The target is the mRNA interferase HigB from Endozoicomonas.

Target sequence: MHIIAKKKFVEATQKHPRYADAIMETYQVLSKGSFTDTHVLQRIFKSLERFRYDKDAYIIDISGNHMRLIGIFYFKSQKVFIKHIVDHKEYDQIIKRCRKGGKL

Starting antibody Fv, numbered sequentially along each chain: VH: EVQLQQSGPELVKPGASVKISCKASGYNFIVSSMNWVKQSHGKNLEWIGLIAPVFDETRYNQKFKGKATLTVDKSSRTAYMELLSLTSEDSAVYYCARFVSEPSLKDVWGAGTTVTVSS VL: DIQMTQTTSSLSASLGDRVTISCRASQDISDYLHWYQQKPDGTVNLLIFYASNLYSGVPSRFSGSGSGTDYSLTISNLEQEDIATYFCQQLKSIPFTFGGGTKLEIK

The predicted pose of the binder on its target:
């Protein structure tokens, strides 16, 4: 898929050095792969979940449950817009914001 | 077995350039950062920078910007460091290294490449 | 840049002793600290990662402790093979700086 943007992954590896290899591996798999729908994507990323507050947004766990990627997936155009790559603490803040109608 | 195999010693003249290599085996080279470290006088260790092959991205210690250039050949799983405009201060042992980031991963250092700059 | 200070540059001890090597960071590094052993032949081995985790294959007489800015490596039951220089390194932020090293000799 075409990843928009790679910079999000780069920044996440700098902020979370402990999980850098896992973040890099997730980038490689997404960038090299073609995923026609959510079922194909879930075969590779078994943790795939829908993000409750946006119909096109999905969540992928990185390094078990230590990190989460939230992205907007356009399967027909094979594009993914990376919104967040965050730990649990940051993820909870994002959920709290979105529950109140805030932006993703 | 995880290994980093470095090129042999280099004797070079001031003002010249040198390119040293680090061939990786036994792990996923593409999704692991390769670090470079300088050791002066058998004592001081200085981090030079890293290259992240999957991103085609380099990060440098500000001290080594303009001195060192980091590259990779993904197909041969080989990292390179080029040192420019050599002076006697560049005489050192240079290591490539993979630092551990997660318990299941291996920390590995190359054996080092001695660079000697002499007039 | 985060400065790493090992105030003891050399240390002499007897076989069987317990020694402690200190490392201090100029700011909080949140346990992002590794301890390395460099043998006289130049070989570099990881001993402790993330302040307190024993690396696979390292003898249990090595241990790491500390938090924040102050960290220590402890070697119990000192053995002849422990003749080496010991370095700390922070991995919190680039540049990933090293301490000046502590050379350990057996008298």
């Amino acid at each position: 898929m075409h990843i928009i943007a790679k910079k999000k992954f780069v920044e996440a590896t700098q902020k979370h050095p402990r999980y850098a290899d896992a973040i890099m591996e997730t980038y490689q798999v997404l960038s090299k792969g073609s995923f026609t729908d959510t079922h194909v994507l879930q075969r590779i990323f078994k943790s795939l979940e829908r993000f409750r507050y946006d119909k096109d947004a999905y969540i992928i766990d990185i390094s078990g449950n230590h990190m989460r990627l939230i992205g907007i997936f356009y399967f027909k155009s094979q594009k993914v817009f990376i919104k967040h790559i965050v730990d649990h603490k940051e993820y909870d803040q994002i959920i709290k914001r979105c529950r109140k109608g805030g932006k993703l | 077995e995880v290994q980093l195999q470095q090129s042999g010693p280099e004797l070079v003249k001031p003002g010249a350039s040198v390119k040293i290599s680090c061939k990786a085996s036994g792990y996923n080279f593409i999704v692991s950062s390769m670090n470079w470290v300088k050791q002066s006088h058998g004592k001081n260790l200085e981090w030079i920078g890293l290259i992240a092959p999957v991103f085609d991205e380099t990060r440098y210690n500000q001290k080594f910007k303009g001195k060192a250039t980091l590259t990779v050949d993904k197909s041969s799983r080989t990292a390179y460091m080029e040192l420019l405009s050599l002076t006697s201060e560049d005489s050192a042992v240079y290591y490539c290294a993979r630092f551990v980031s997660e318990p299941s991963l291996k920390d590995v250092w190359g054996a080092g490449t001695t660079v000697t700059v002499s007039s | 840049d985060i400065q790493m200070t090992q105030t003891t540059s050399s240390l002499s001890a007897s076989l069987g002793d317990r020694v402690t090597i200190s490392c201090r960071a100029s700011q909080d590094i949140s346990d992002y600290l590794h301890w390395y052993q460099q043998k006289p032949d130049g070989t570099v081995n990881l001993l402790i990662f993330y302040a307190s985790n024993l690396y696979s294959g390292v003898p249990s007489r090595f241990s790491g402790s500390g938090s924040g800015t102050d960290y220590s490596l402890t070697i119990s039951n000192l053995e002849q093979e422990d003749i080496a220089t010991y370095f700390c390194q922070q991995l919190k932020s680039i540049p990933f700086t090293f301490g000046g090293g502590t050379k350990l000799e057996i008298k």

Every structure here is computed rather than measured, and every verdict on binding comes from a predicted interface score.

What happens when heavy-chain P103→D is made in CDR-H3 of the starting design?

Result: Predicted affinity falls sharply. P103 has no steady contact with the target, and the variant cannot be placed with confidence. No lost contact explains this, though removing proline's rigid ring may unsettle the loop in this setting. The starting design remains the running best.

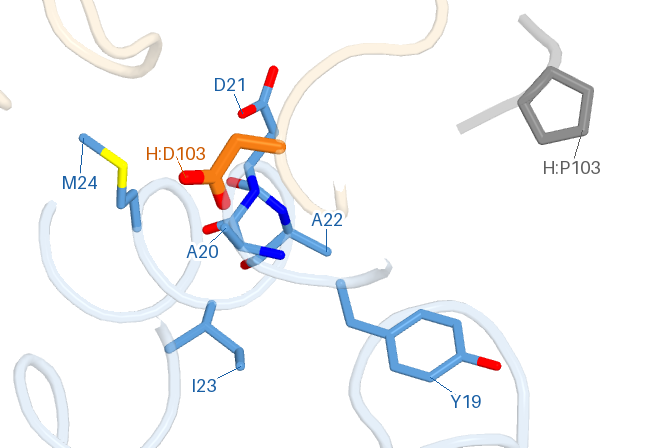
Heavy-chain P103→D laid onto the earlier design's pose near target Y19 to M24, with the old side chain gray, the new one orange and target residues blue. Each close-up shows one of several predicted models, with close polar atoms joined by dashes; the text counts only contacts that most of the models share.

How does heavy-chain S101→G, in the same loop, compare with the running best?

Result: It is far inferior by the score. S101 only grazes target P17, R18 and D21, and with glycine there is no reliable pose. Glycine removes the side chain and frees the backbone, which may leave the loop less able to hold its shape.

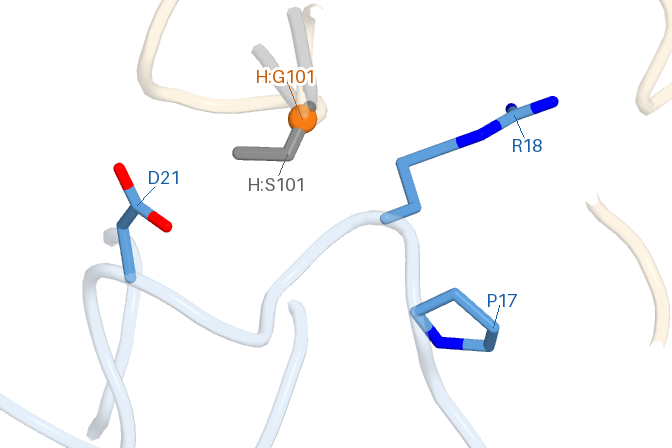
Heavy-chain S101→G laid onto the earlier design's pose, with target P17, R18 and D21.

What is the effect of heavy-chain V31→R in CDR-H1?

Result: The substitution is computed to be strongly unfavorable. V31 rests against M24, E25 and Q28 on a target helix, while the arginine variant has no dependable placement. Although arginine could in principle pair with target E25, the site seems to suit a compact nonpolar side chain better.

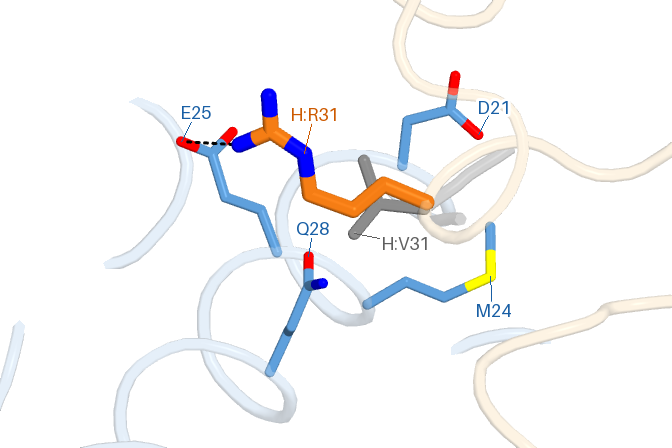
Heavy-chain V31→R with target D21, M24, E25 and Q28.

How do heavy-chain E57→F, heavy-chain S101→N and light-chain Y32→D fare together?

Result: Predicted affinity rises, and this variant becomes the running best. In CDR-H2, heavy-chain F57 keeps the glutamate's contact with target V10 and also reaches Q14. Heavy-chain N101 lies against target R18 and D21 and hydrogen-bonds to both the backbone and side chain of D21, where serine made only a glancing contact. In CDR-L1, light-chain D32 trades tyrosine's packing on target P17 for a salt bridge with R18. Each change makes chemical sense, but none can be credited alone.

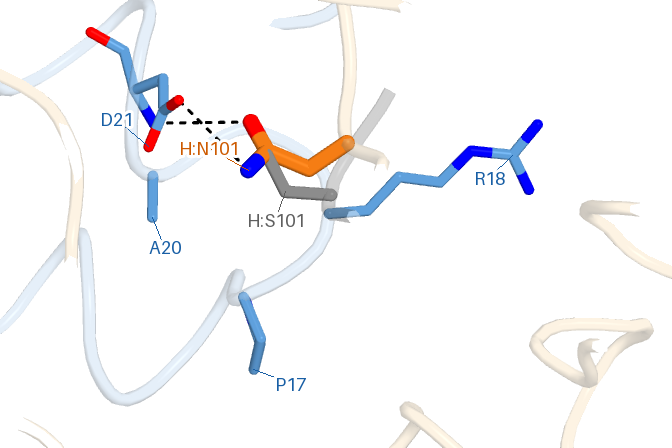
Heavy-chain S101→N with target P17, R18, A20 and D21.

What does heavy-chain P103→F do to the running best?

Result: The variant is inferior by the score and is set aside. P103 now sits against target A22, and phenylalanine keeps that contact while adding E25. The extra contact brings no benefit, perhaps because a large nonpolar ring is a poor neighbor for a carboxylate.

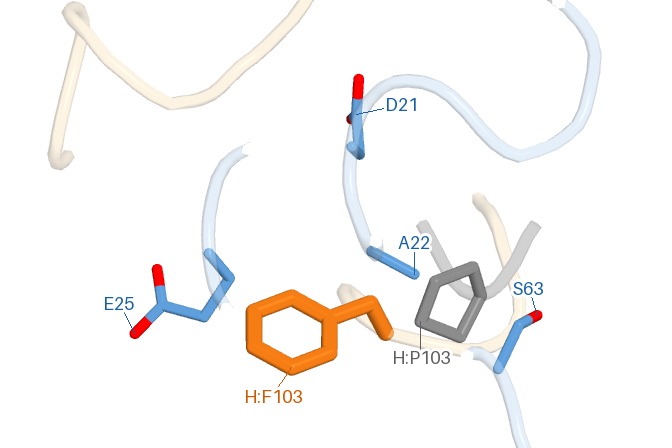
Heavy-chain P103→F with target D21, A22, E25 and S63.

How does heavy-chain P53→I in CDR-H2 turn out?

Result: It is computed to be favorable and joins the running best. Neither proline nor isoleucine touches the target steadily. Elsewhere, heavy-chain R59 gains packing on target Q14, while the hydrogen bond from heavy-chain S32 to target D21 and the salt bridge from light-chain D32 to target R18 disappear. These contacts do not explain the gain, which may come from a change in how the loop sits.

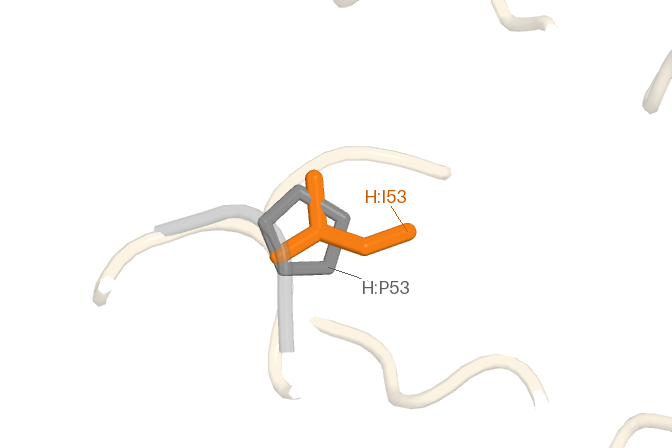
Heavy-chain P53→I, with no target residue close enough to be drawn.

What follows from light-chain Y50→L in CDR-L2?

Result: There is a large fall in predicted affinity, so tyrosine stays. Y50 packs against target R18, whereas leucine only brushes H66 on a target strand. Heavy-chain N28 and S33 gain hydrogen bonds to target Q28 and D21, respectively, but heavy-chain V54 leaves target Y27, F55 loses its backbone hydrogen bond to target K6, and R59 stops packing on target Q14. An aromatic face is a good partner for arginine, and this one may help position the whole antibody.

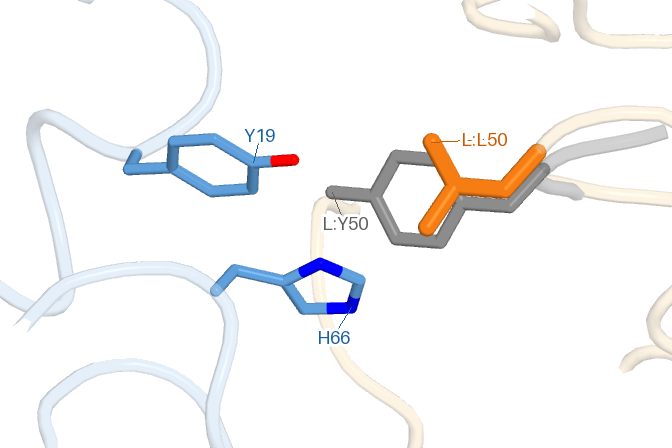
Light-chain Y50→L, with the old binder laid onto the new pose and target Y19 and H66 drawn.

How does the combination of heavy-chain V31→I, heavy-chain E102→K and light-chain F96→I compare?

Result: By the score it is far inferior. Heavy-chain I31 keeps target E25 and Q28 but loses M24. In CDR-H3, E102 has a salt bridge and a backbone-to-backbone hydrogen bond with target R18 and packs on Y19, and lysine retains none of this. In CDR-L3, I96 loses phenylalanine's contact with target P17. The light-chain D32 salt bridge returns, but heavy-chain N101 loses its bond to the backbone of target D21 and heavy-chain P103 leaves target A22. Charge reversal beside target R18 is a plausible cause, though it is not isolated.

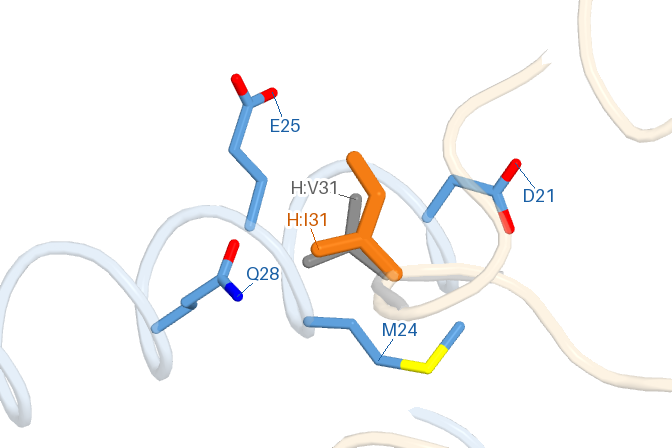
Heavy-chain V31→I with target D21, M24, E25 and Q28.

What does heavy-chain P103→D do in the present running best?

Result: Predicted affinity rises, and D103 is carried forward. Aspartate keeps proline's contact with target A22 and adds packing and a hydrogen bond at S63, in a target loop. Heavy-chain S104 now packs against and hydrogen-bonds to target D21, and light-chain D32 regains its salt bridge with target R18, although heavy-chain N101 loses its bond to the D21 backbone. This same substitution was strongly unfavorable in the starting design. The intervening changes presumably position the loop so that a small hydrogen-bond acceptor can find a partner.

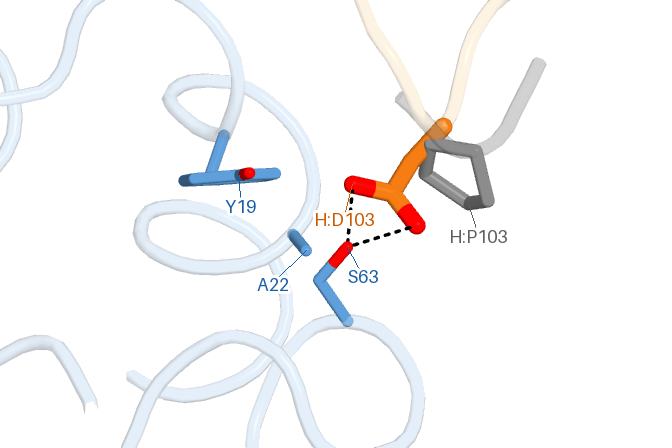
Heavy-chain P103→D with target Y19, A22 and S63.

What is the outcome of heavy-chain V54→T in CDR-H2?

Result: It is computed to be highly unfavorable. Valine packs against target M24, Y27 and Q28, but threonine keeps only M24, and the pose shifts. Heavy-chain F55 and R59 lose their hydrogen bonds to target K6 and Q14, and F57 leaves target V10. New contacts from heavy-chain S33 to target D21 and from heavy-chain A52 to target M24 do not compensate. Since threonine is close to valine in shape, the likely problem is a hydroxyl in a largely nonpolar patch.

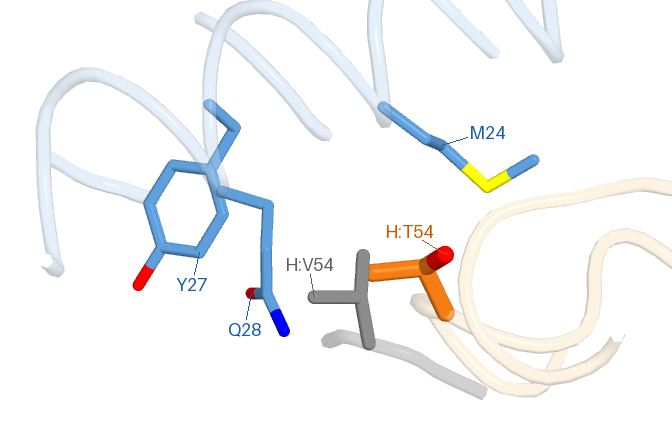
Heavy-chain V54→T with target M24, Y27 and Q28.

How does heavy-chain S33→G in CDR-H1 fare?

Result: Predicted affinity falls, and serine is retained. Both residues make only marginal contact with target D21 and M24, so the contacts offer no explanation. Added backbone flexibility is one possibility.

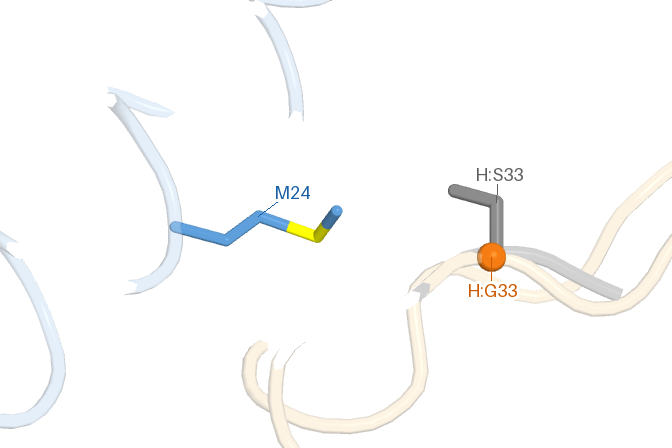
Heavy-chain S33→G with target M24.

What happens with heavy-chain F57→R, heavy-chain S104→L and light-chain D32→T together?

Result: This variant is inferior by the score. Heavy-chain R57 still touches target V10 but brings a positive charge close to target K6. Heavy-chain L104 packs on target D21 without serine's hydrogen bond, and light-chain T32 merely skims target R18 where aspartate formed a salt bridge. Heavy-chain V54 also loses target Q28. All three substitutions appear to worsen the polar match, and their shares cannot be separated.

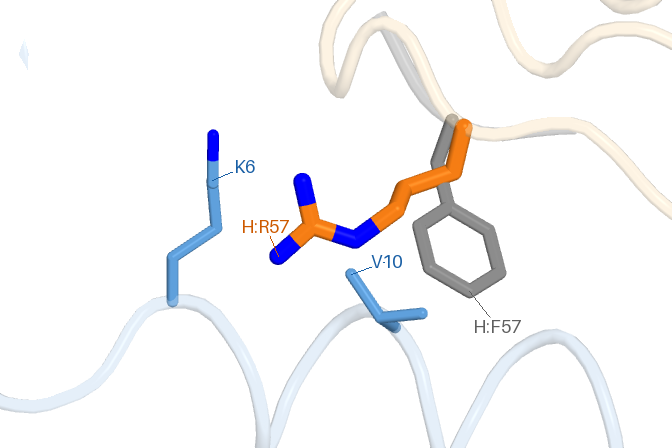
Heavy-chain F57→R with target K6 and V10.

What is the effect of heavy-chain S33→K?

Result: Predicted affinity falls steeply. Serine lightly touches target D21 and M24, while lysine finds no steady partner, even with that aspartate in the vicinity. The pose moves, and hydrogen bonds from heavy-chain R59 to target Q14 and from heavy-chain S104 to target D21 are lost. Taken with the glycine variant, this suggests that the position needs a side chain but has little room for a long, charged one.

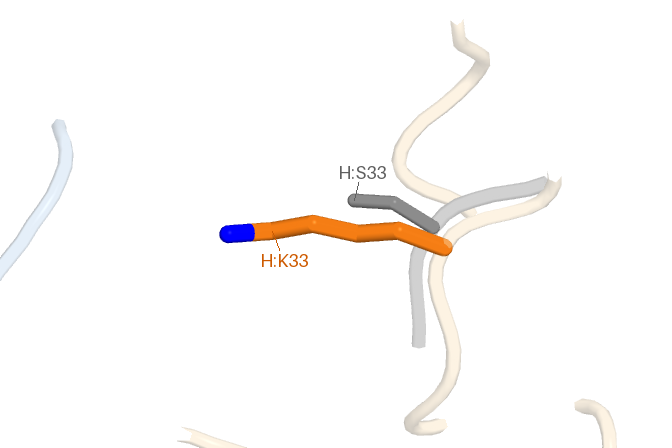
Heavy-chain S33→K, with the old binder laid onto the new pose and no target residue close enough to be drawn.

How do heavy-chain S104→R, light-chain Y50→L and light-chain K92→R perform as a set?

Result: The set is computed to be very unfavorable. Heavy-chain R104 exchanges serine's contacts with target D21 for a salt bridge with E25. Light-chain L50 loses target R18, and light-chain R92 in CDR-L3 comes near that residue's like charge, where lysine only grazed target P17. In the shifted pose, heavy-chain N28 and S33 gain hydrogen bonds, but V54 leaves target Y27 and Q28, and F55 loses its bond to target K6. Light-chain Y50→L caused a similar pattern alone, so it may account for much of the loss.

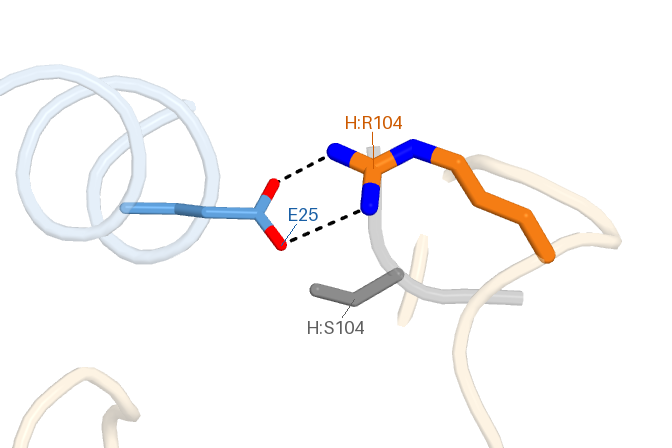
Heavy-chain S104→R, with the old binder laid onto the new pose and target E25 drawn.

What does heavy-chain S32→K in CDR-H1 do?

Result: Predicted affinity is about level, and the running best stands. Serine is at the fringe of target D21 and M24, and lysine forms a salt bridge with D21. However, heavy-chain R98 loses its own bridge to that residue, so one pairing seems simply to replace another. At target M24, heavy-chain A52 gains the packing that V31 loses.

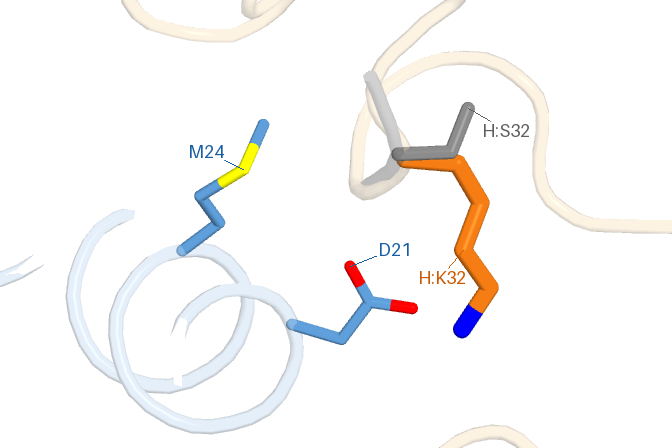
Heavy-chain S32→K with target D21 and M24.

What comes of combining heavy-chain E102→Q, heavy-chain S104→R and light-chain Y50→E?

Result: The variant is greatly inferior by the score. Heavy-chain Q102 gives up target R18 and Y19 and hydrogen-bonds to S63, while heavy-chain R104 again leaves target D21 for E25. Light-chain E50 leaves target R18 and hydrogen-bonds to H66. The pose shifts, with heavy-chain N28 and S33 again gaining bonds as V54 and F55 lose contacts. No single substitution is isolated, but the new polar pairings appear to be a poor exchange for the hold on target R18.

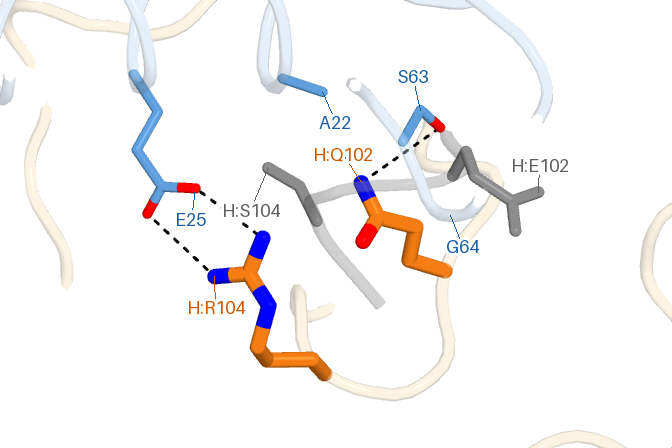
Heavy-chain E102→Q and S104→R, with the old binder laid onto the new pose and target A22, E25, S63 and G64 drawn.

How does light-chain Y55→F in CDR-L2 compare with the running best?

Result: It is computed to be roughly neutral and is not adopted. Neither residue has a steady contact with the target, so the hydroxyl appears to matter little.

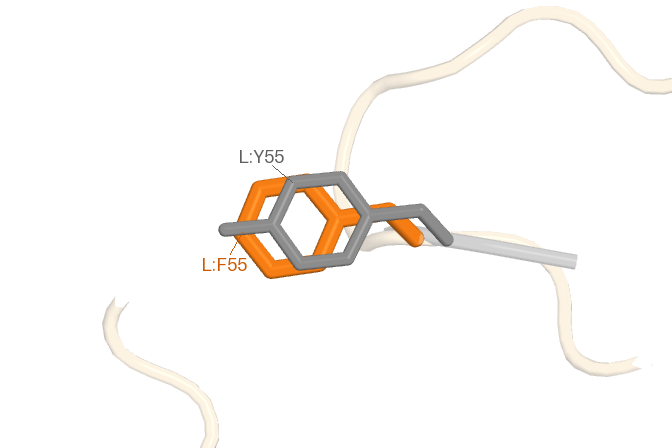
Light-chain Y55→F, with no target residue close enough to be drawn.

What is the effect of light-chain K92→R on its own?

Result: The variant is comparable by the score, and lysine stays. Both side chains are positive and only brush target P17. The close approach to target R18 seen earlier is absent, suggesting that it depended on the shifted pose.

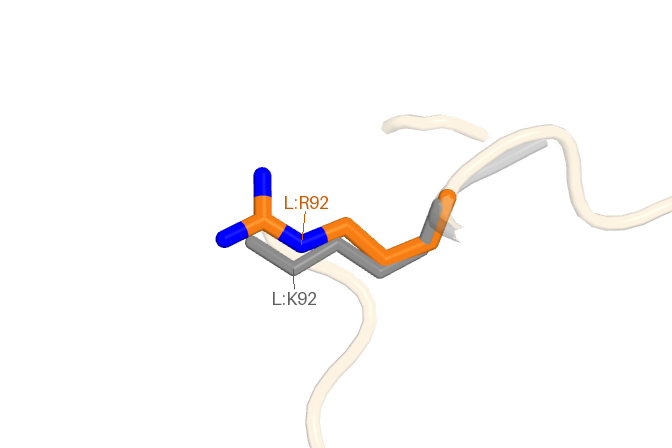
Light-chain K92→R, with no target residue close enough to be drawn.

The best design overall carries heavy-chain P53→I, E57→F, S101→N and P103→D, together with light-chain Y32→D. It is far superior to the start by the score, and its interface is predicted with confidence.

Final sequence: VH: EVQLQQSGPELVKPGASVKISCKASGYNFIVSSMNWVKQSHGKNLEWIGLIAIVFDFTRYNQKFKGKATLTVDKSSRTAYMELLSLTSEDSAVYYCARFVNEDSLKDVWGAGTTVTVSS VL: DIQMTQTTSSLSASLGDRVTISCRASQDISDDLHWYQQKPDGTVNLLIFYASNLYSGVPSRFSGSGSGTDYSLTISNLEQEDIATYFCQQLKSIPFTFGGGTKLEIK

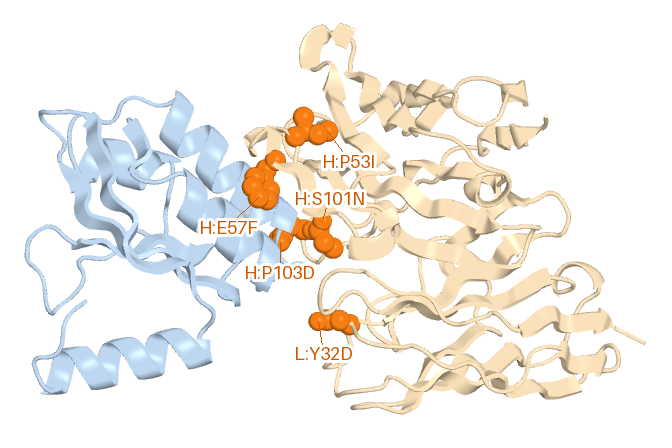
The whole final complex, with the target pale blue, the binder pale orange and side chains that differ from the start as orange spheres.

On the target's helical surface, the predictions favor nonpolar side chains. Compact valines at heavy-chain 31 and 54 cover target M24, E25, Y27 and Q28 between them. Heavy-chain F55, never varied here, spans target K6, F9, V10, T13, M24 and Y27, with heavy-chain F57 on target V10 and heavy-chain R59 bonded to target Q14. Isoleucine at heavy-chain 53 is favored without a direct contact.

Around target R18, the predictions favor acidic residues at heavy-chain 102 and light-chain 32 and the aromatic light-chain Y50, with light-chain F96 on neighboring target P17. Target D21 is served by a positive partner, heavy-chain R98, and by small hydrogen-bonding side chains at heavy-chain 101 and 104. Aspartate at heavy-chain 103 suits target S63, but is favored only with the other substitutions in place. Several of these preferences rest on combined variants and are less certain individually.

The predictions disfavor arginine at heavy-chain 31, threonine at 54, phenylalanine at 103, glycine at 33 or 101, lysine at 33, and the loss of light-chain Y50. More tentatively, they argue against positive charge near target K6 or R18, and against new polar contacts gained at the expense of the CDR-H2 packing.